The target was an NADPH-dependent FMN reductase-like domain-containing protein from Pseudomonas, possibly a single domain of it: MTPTVLNLAAQPTGPQRDELASRAEAFIVVVPEHSGMAPPVLKEFFVSSEYPVLAHKPALIVSISSGMGGSYPVLDLRATTYKNTKICYMPDHLIIREVEDFGPDMSSRAYAGLGKRISACVHMLELYARQLSAVRADLLGVGAAITYGM

The starting design was a 92-residue minibinder: SDDEEARELGREYITKLIFLLIPYQALVAYSGGETEEDAERLRRYLERLADKEREAAARGKSEAEILKELSKLVDEIIDEVREEVERRARRR

Folding the sequences together gives this model.
């Protein structure tokens, strides 16, 4: 299965966005850090996404920073975007720093070992996706019973 | 098994896609924010990948063969973005 990339800066309409997301079994959430927080367009995506489009699907956060930061967008996403969506952020995330130092040699000191870390996170994401996909219908059923069958 | 090979190739492709985002974000940083030109460039790269996948599938290639072709194309795209980053770095 090849991934589908959703670029929120050039995003399709809301219904098209939800249809694409509904077909995915996992997400990779790429977050640039310009102001120490997740971009408003990304927050809007989570606010406007219809339950259960993202529910019980795993997500890998990839925070990208031009400097030594990158932690605050991760905290922002974990704290503020899971409750209404039921998205399941992996315990592991990636913070990629000093992107302005990127050059022709991806093996530079700044990027040493990065390939292994990315590969490991992608592998874990696949494993989470297979297991959560197997139980997703049951999880939705339990959730619906709580909401409607009190 | 063949299913395991396809999964490994898929992970390699996704890993390269994440790598592509590094030089892309460097372009954005050099511009002081994402311009319409940057967004259009990314859209075109993604369209090239989608087109390659569709063409390979139409020719009856296996999932593993498709993923190998996509990974190769991502490498080419990464090189293209890397060249643009270098051009912008020289202007600074």
């Amino acid at each position: 299965m090849t991934p589908t990339v959703l670029n929120l800066a050039a995003q399709p309409t809301g219904p098209q966005r939800d249809e694409l997301a509904s077909r995915a079994e996992a997400f990779i959430v790429v977050v640039p850090e310009h102001s120490g927080m997740a971009p408003p367009v990304l927050k809007e995506f989570f606010v406007s996404s219809e339950y259960p489009v993202l529910a019980h699907k795993p997500a890998l956060i990839v925070s990208i920073s031009s400097g030594m930061g990158g932690s605050y967008p991760v905290l922002d996403l974990r704290a503020t975007t899971y409750k209404n969506t039921k998205i399941c952020y992996m315990p592991d995330h990636l913070i990629i720093r000093e992107v302005e130092d990127f050059g022709p040699d991806m093996s530079s000191r700044a990027y040493a070992g990065l390939g292994k870390r990315i590969s490991a996170c992608v592998h874990m994401l696949e494993l989470y996706a297979r297991q959560l996909s197997a139980v997703r219908a049951d999880l939705l059923g339990v959730g619906a019973a709580i909401t409607y069958g009190m | 098994s063949d299913d395991e090979e396809a999964r490994e190739l898929g992970r390699e492709y996704i890993t390269k896609l994440i790598f592509l985002l590094i030089p892309y974000q460097a372009l954005v940083a050099y511009s002081g924010g994402e311009t319409e030109e940057d967004a259009e460039r990314l859209r075109r790269y993604l369209e090239r990948l989608a087109d390659k996948e569709r063409e390979a599938a139409a020719r009856g290639k296996s999932e593993a063969e498709i993923l190998k072709e996509l990974s190769k194309l991502v490498d080419e795209i990464i090189d293209e973005v890397r060249e643009e980053v270098e051009r912008r770095a020289r202007r600074r």

All structures and binding effects described here were computed rather than measured.

The site centred on a hydrophobic patch formed by the target's strand residues Ile28, Val30, Ile64 and Ile96 and its helical residues Phe102, Leu114, Ile118 and Val122. The binder laid its first helix across this patch, using Ile14, Ile18, Phe19, Leu21 and Ile22. At one end, the binder's Arg7 and Arg11 formed salt bridges with the target's Glu126. Its second and third helices reached the target's N-terminus, and the third also met the target's Pro104 and Met106.

## Variant 1: A29S

The binder's Ala29, in the first helix, rested against the target's Glu100. The predicted binding outcome for A29S, compared with the starting design, was a wash. Serine kept the same contact, and its hydroxyl apparently added little. The starting design remained the current lead.

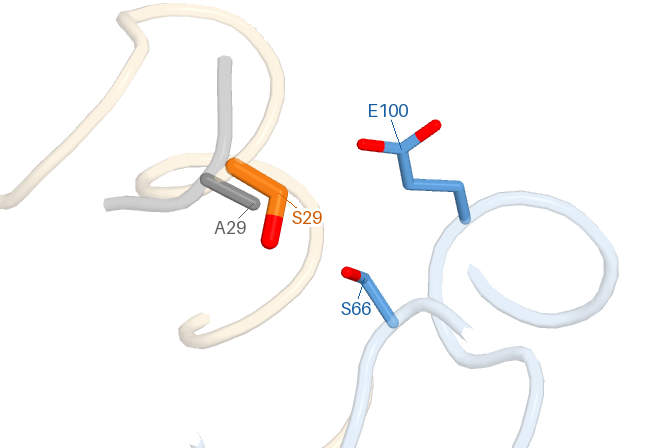
A29S near the target's Ser66 and Glu100, with the old side chain in gray, the new one in orange and target residues in blue. These views use one predicted model apiece and draw its polar contacts as dashes; the text follows the consensus of the predictions, so the two can differ.

## Variant 2: Y30L

The binder's neighbouring Tyr30 hydrogen-bonded to the backbone of the target's Glu100. In predicted binding, Y30L was neither a gain nor a loss against the current lead. Leucine, lacking a hydroxyl, only grazed Glu100, which suggested that the bond was dispensable. Tyrosine stayed.

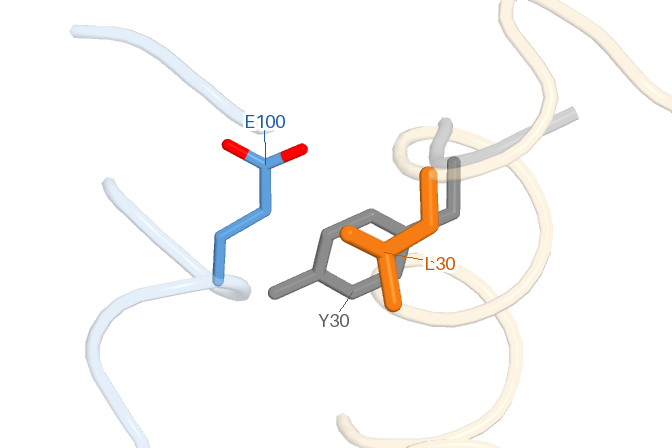
Y30L beside the target's Glu100.

## Variant 3: G10N

Gly10, in the binder's first helix, had no steady contact with the target. With G10N, the target was expected to be held about as tightly as by the current lead. Asparagine hydrogen-bonded to the backbone of the target's Met1, while the binder's Phe19 lost touch with the target's Gly115 and Ile118. These changes may have cancelled, and glycine was kept.

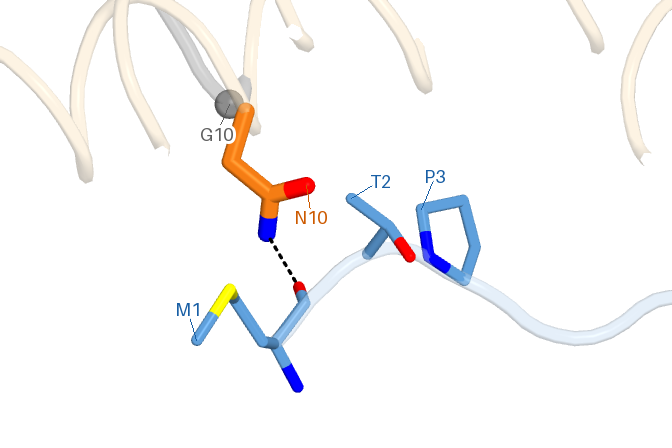
G10N with the target's Met1, Thr2 and Pro3.

## Variant 4: Y13I

The binder's Tyr13, also in the first helix, lay against the target's Thr2 and Pro3. Y13I rendered the binder less potent at binding than the current lead, by the model's prediction. Isoleucine made no steady contact, and the binder's Glu53, Glu63 and Leu70 also lost contacts with the target's first two residues. The broad ring had probably helped seat that terminus, which a shorter, branched side chain could not do. Tyrosine was retained.

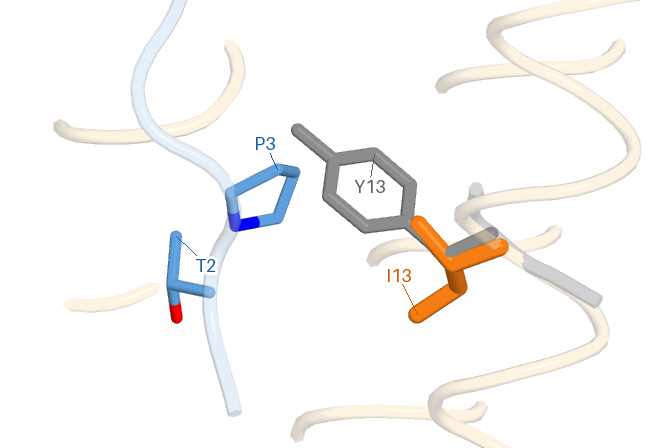
Y13I with the target's Thr2 and Pro3.

## Variant 5: R11P

The binder's Arg11 lay along the target's Val122, His123 and Glu126, forming a salt bridge with the last. The computed outcome for R11P was a loss of binding relative to the current lead. Proline touched only Glu126, and the binder's Arg7 lost its salt bridge too. The missing charge pairs were a likely cause, perhaps compounded by proline's disruption of helical hydrogen bonding. Arginine stayed.

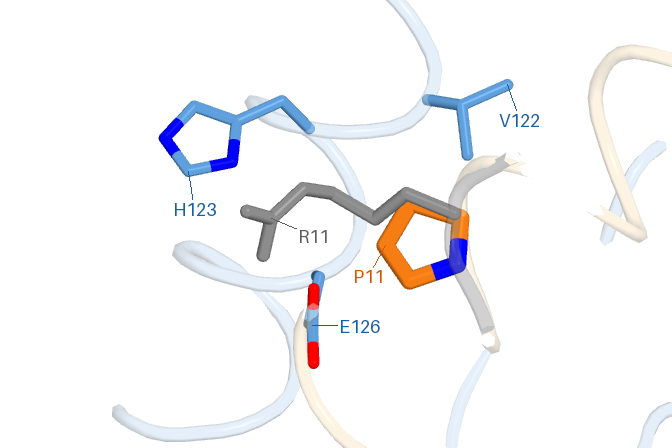
R11P with the target's Val122, His123 and Glu126.

## Variant 6: E34K

Glu34 sat in the loop after the binder's first helix, without a steady partner on the target. In modelled binding, E34K was level with the current lead. Lysine found no partner either, so reversing the charge seemed to matter little. The binder's Tyr30 lost its hydrogen bond, again at no evident cost. The replacement was not kept.

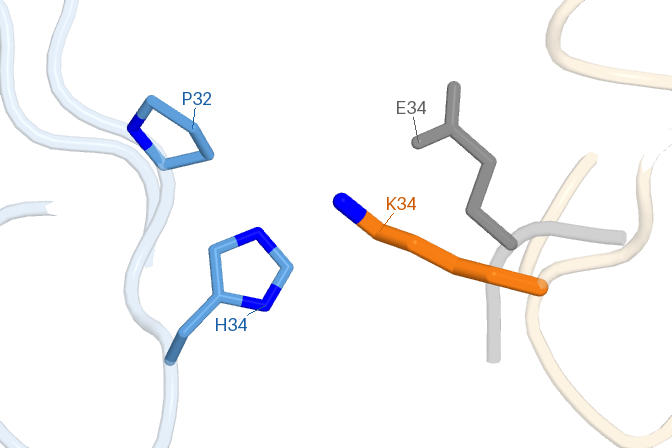
E34K near the target's Pro32 and His34, with the old binder laid onto the new pose.

## Variant 7: E34D

E34D shortened the same unengaged binder side chain while preserving its charge. The variant was predicted to hold the target as tightly as the current lead did. Aspartate also made no steady contact, and although the binder's Phe19 and Ile22 shifted their contacts, the loop position itself appeared to lie outside the working interface. Glutamate remained.

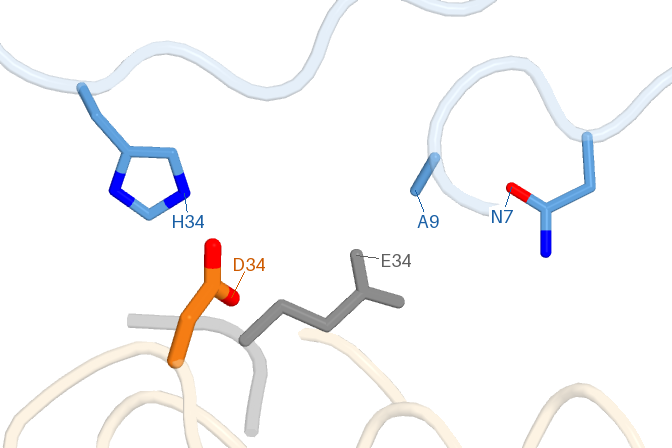
E34D near the target's Asn7, Ala9 and His34.

## Variant 8: F19M

The binder's Phe19, midway along the first helix, pressed against the target's Met106, Leu114, Gly115 and Ile118. F19M made the binder more potent at binding than the current lead, according to the prediction. Methionine nestled against the target's Tyr111 and Gly115, and its backbone hydrogen-bonded to Tyr111. A flexible, unbranched hydrophobic chain may have fitted this helical surface more easily than a rigid ring. This variant became the current lead.

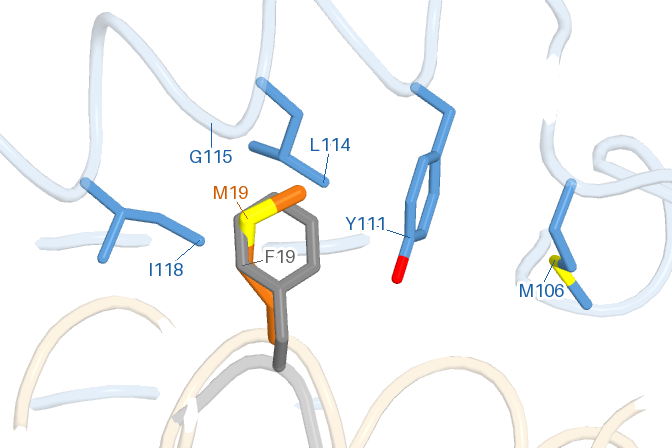
F19M with the target's Met106, Tyr111, Leu114, Gly115 and Ile118.

## Variant 9: L21F

The binder's Leu21 faced the target's strands, touching Val30 and Ile64. For L21F, the modelled binding outcome was no real change from the current lead, which now carried Met19. Phenylalanine kept Val30 but lost Ile64, so the extra bulk seemed to be tolerated without improving the fit. Leucine was kept.

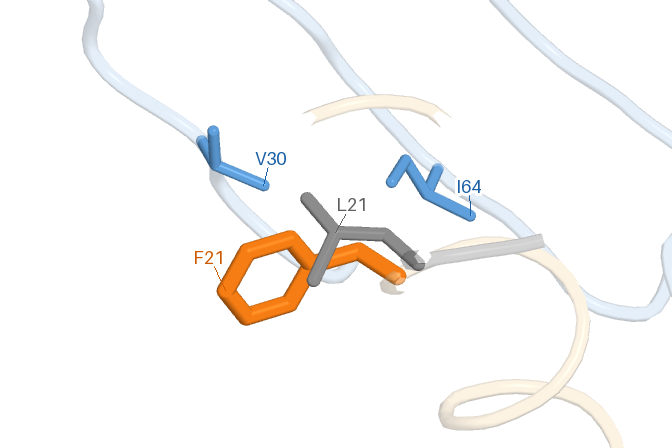
L21F with the target's Val30 and Ile64.

## Variant 10: R82L

Arg82, in the binder's third helix, leaned on the target's Met106 in the current lead. In predicted binding, R82L was neither a step forward nor a step back. Leucine preserved that contact, suggesting that a stretch of hydrocarbon sufficed and the charge was not needed. The replacement was not carried forward.

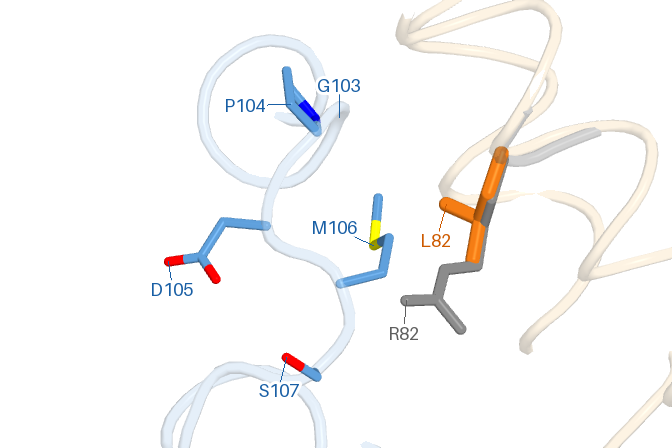
R82L beside the target's loop from Gly103 to Ser107.

## Variant 11: R11F

R11F put an aromatic ring in place of the binder's arginine that contacted the target's Val122 and His123 and paired with Glu126. The variant was expected to hold the target more weakly than the current lead. Phenylalanine touched all of those residues and the target's Met1 as well, but could form no salt bridge. Proline had lacked that bridge too, which pointed to the charge pair as arginine's likely contribution. Arginine again stayed.

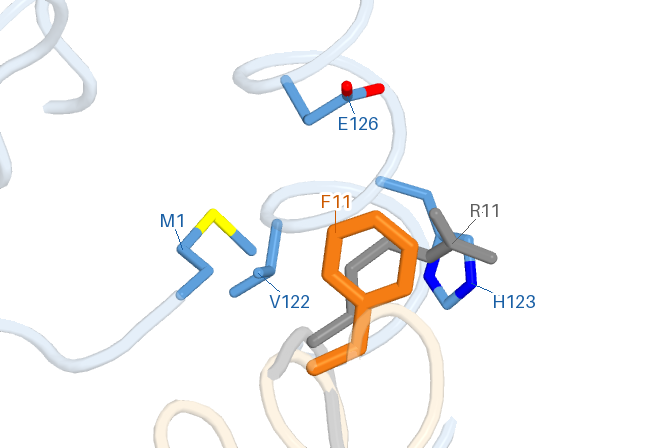
R11F with the target's Met1, Val122, His123 and Glu126.

## Variant 12: E86H

The binder's Glu86, late in the third helix, touched Pro104 in a target loop. E86H left the binder's predicted binding about equal to the current lead's. Histidine met the same proline, whose uncharged ring presumably had little preference between the two. Glutamate was retained.

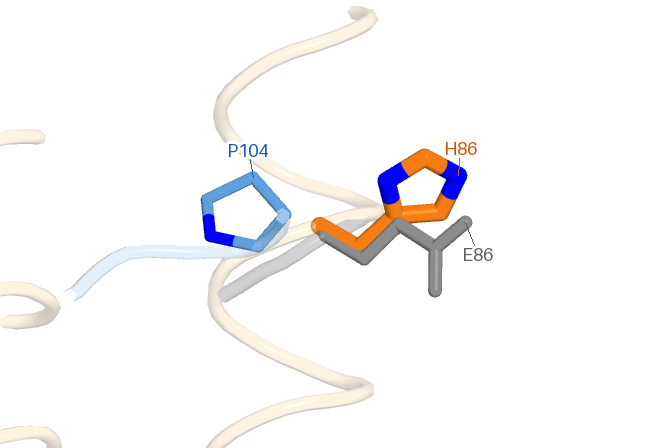
E86H beside the target's Pro104.

## Variant 13: I78T

Ile78, in the binder's third helix, only brushed the target's Tyr111. Against the current lead, the computed binding outcome for I78T was a draw. Threonine's contact was just as faint, probably too marginal for size or polarity to count. Isoleucine stayed.

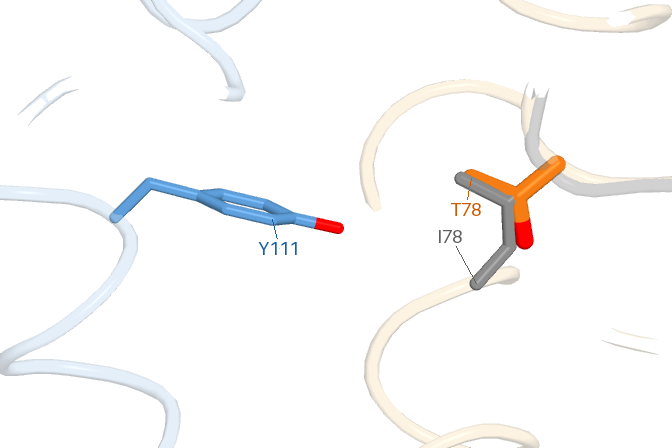
I78T near the target's Tyr111.

## Variant 14: L21Q

L21Q placed a polar amide where the binder's leucine met the target's Val30 and Ile64. In modelled binding, it was no better or worse than the current lead. Glutamine kept both contacts, though the binder's Gln25 lost one with the target's Val99. Together with the phenylalanine result, this suggested a permissive position despite its hydrophobic neighbours. Leucine remained.

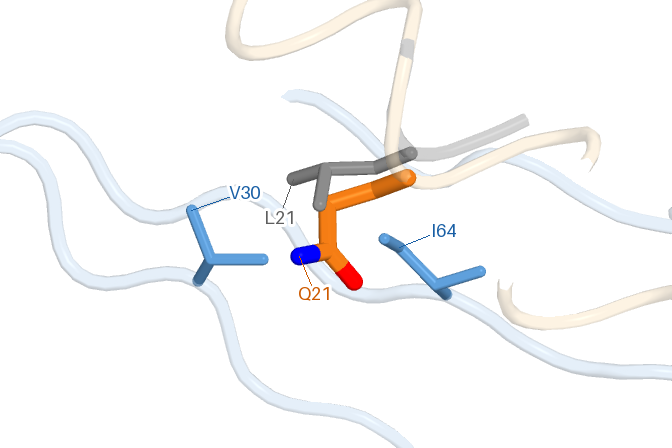
L21Q with the target's Val30 and Ile64.

## Variant 15: E53Y

Glu53, in the binder's second helix, lay against the target's Thr2 and hydrogen-bonded to it. With E53Y, the predicted hold on the target was about that of the current lead. Tyrosine kept the contact without the hydrogen bond, so either the bond was worth little or the ring made up for it. The replacement was not adopted.

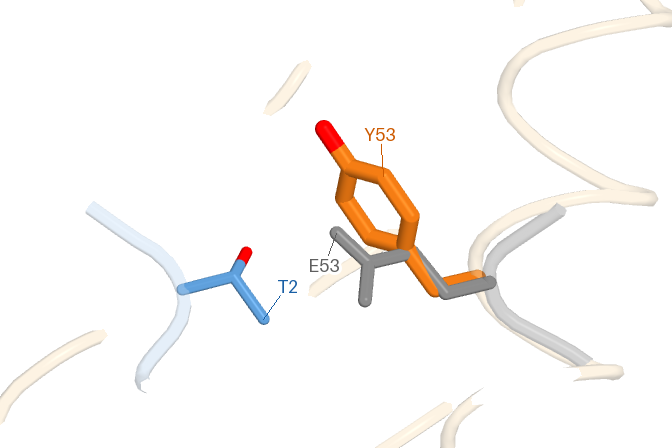
E53Y beside the target's Thr2.

## Variant 16: P23V

Pro23, within the binder's first helix, made only glancing contact with the target's Met106 and Tyr111 in the current lead. P23V was predicted to make the binder more potent at binding. Valine itself merely skimmed the target's Phe102 and Tyr111, so its own contacts did not explain the gain.

Elsewhere, the binder's Leu17, Gln25 and Tyr30 gained contacts with the target's Pro3, Pro32 and Glu100, respectively. The binder's Met19 lost its backbone hydrogen bond, and its Leu21 and Ile22 parted from the target's Ile64 and Val99. Restoring the backbone NH that proline lacks may have let the helix settle differently along the site. The replacement was kept.

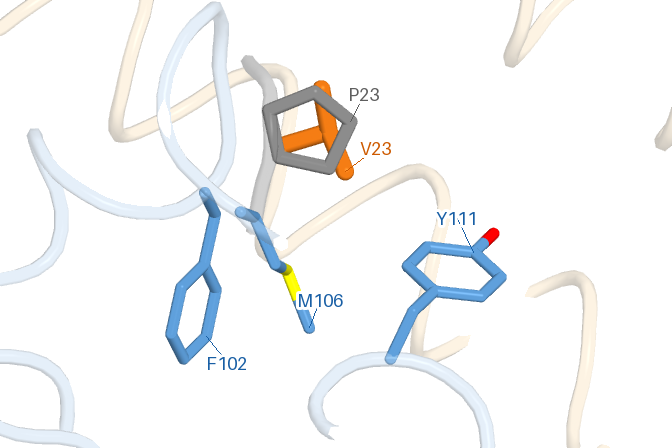
P23V with the target's Phe102, Met106 and Tyr111.

## The final design

The best design overall carried F19M/P23V: SDDEEARELGREYITKLIMLLIVYQALVAYSGGETEEDAERLRRYLERLADKEREAAARGKSEAEILKELSKLVDEIIDEVREEVERRARRR

Its predicted binding was far better than that of the starting design, and its interface was modelled with confidence.

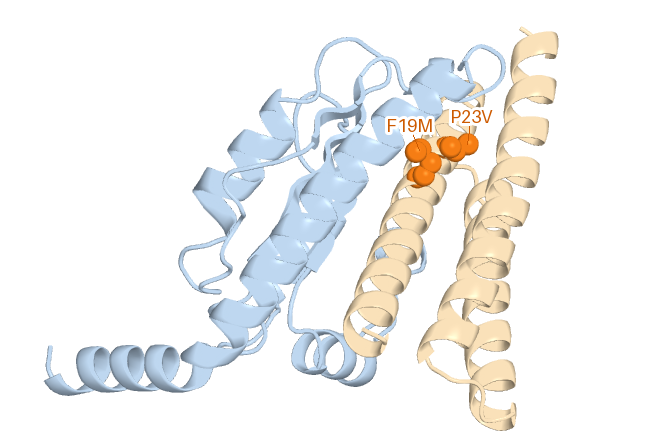
The whole final complex, with the target in pale blue, the binder in pale orange and the side chains that differ from the start as orange spheres.

## What the target wants

The predictions favored a first helix that covered the target's hydrophobic patch with aliphatic side chains. In the final model, the binder's Ile14 met the target's Pro3 and Val122, Ile18 met Ile28, Val62 and Ile118, and Ile22 met Ile96 and Phe102, although these isoleucines were never varied. Flexible methionine was preferred to phenylalanine at binder position 19, where it finally lay against the target's Tyr111, Leu114 and Ile118. Valine was preferred to proline at binder position 23.

The predictions also favored a positively charged arginine at binder position 11, paired with the target's Glu126, and a large ring such as tyrosine at binder position 13, against the target's Pro3. Binder positions 10, 21, 29, 30, 34, 53, 78, 82 and 86 tolerated the replacements tried without a predicted gain. The things to avoid were proline at the tested sites in the first helix, a shorter branched side chain at position 13, and trading the salt bridge at position 11 for hydrophobic contact.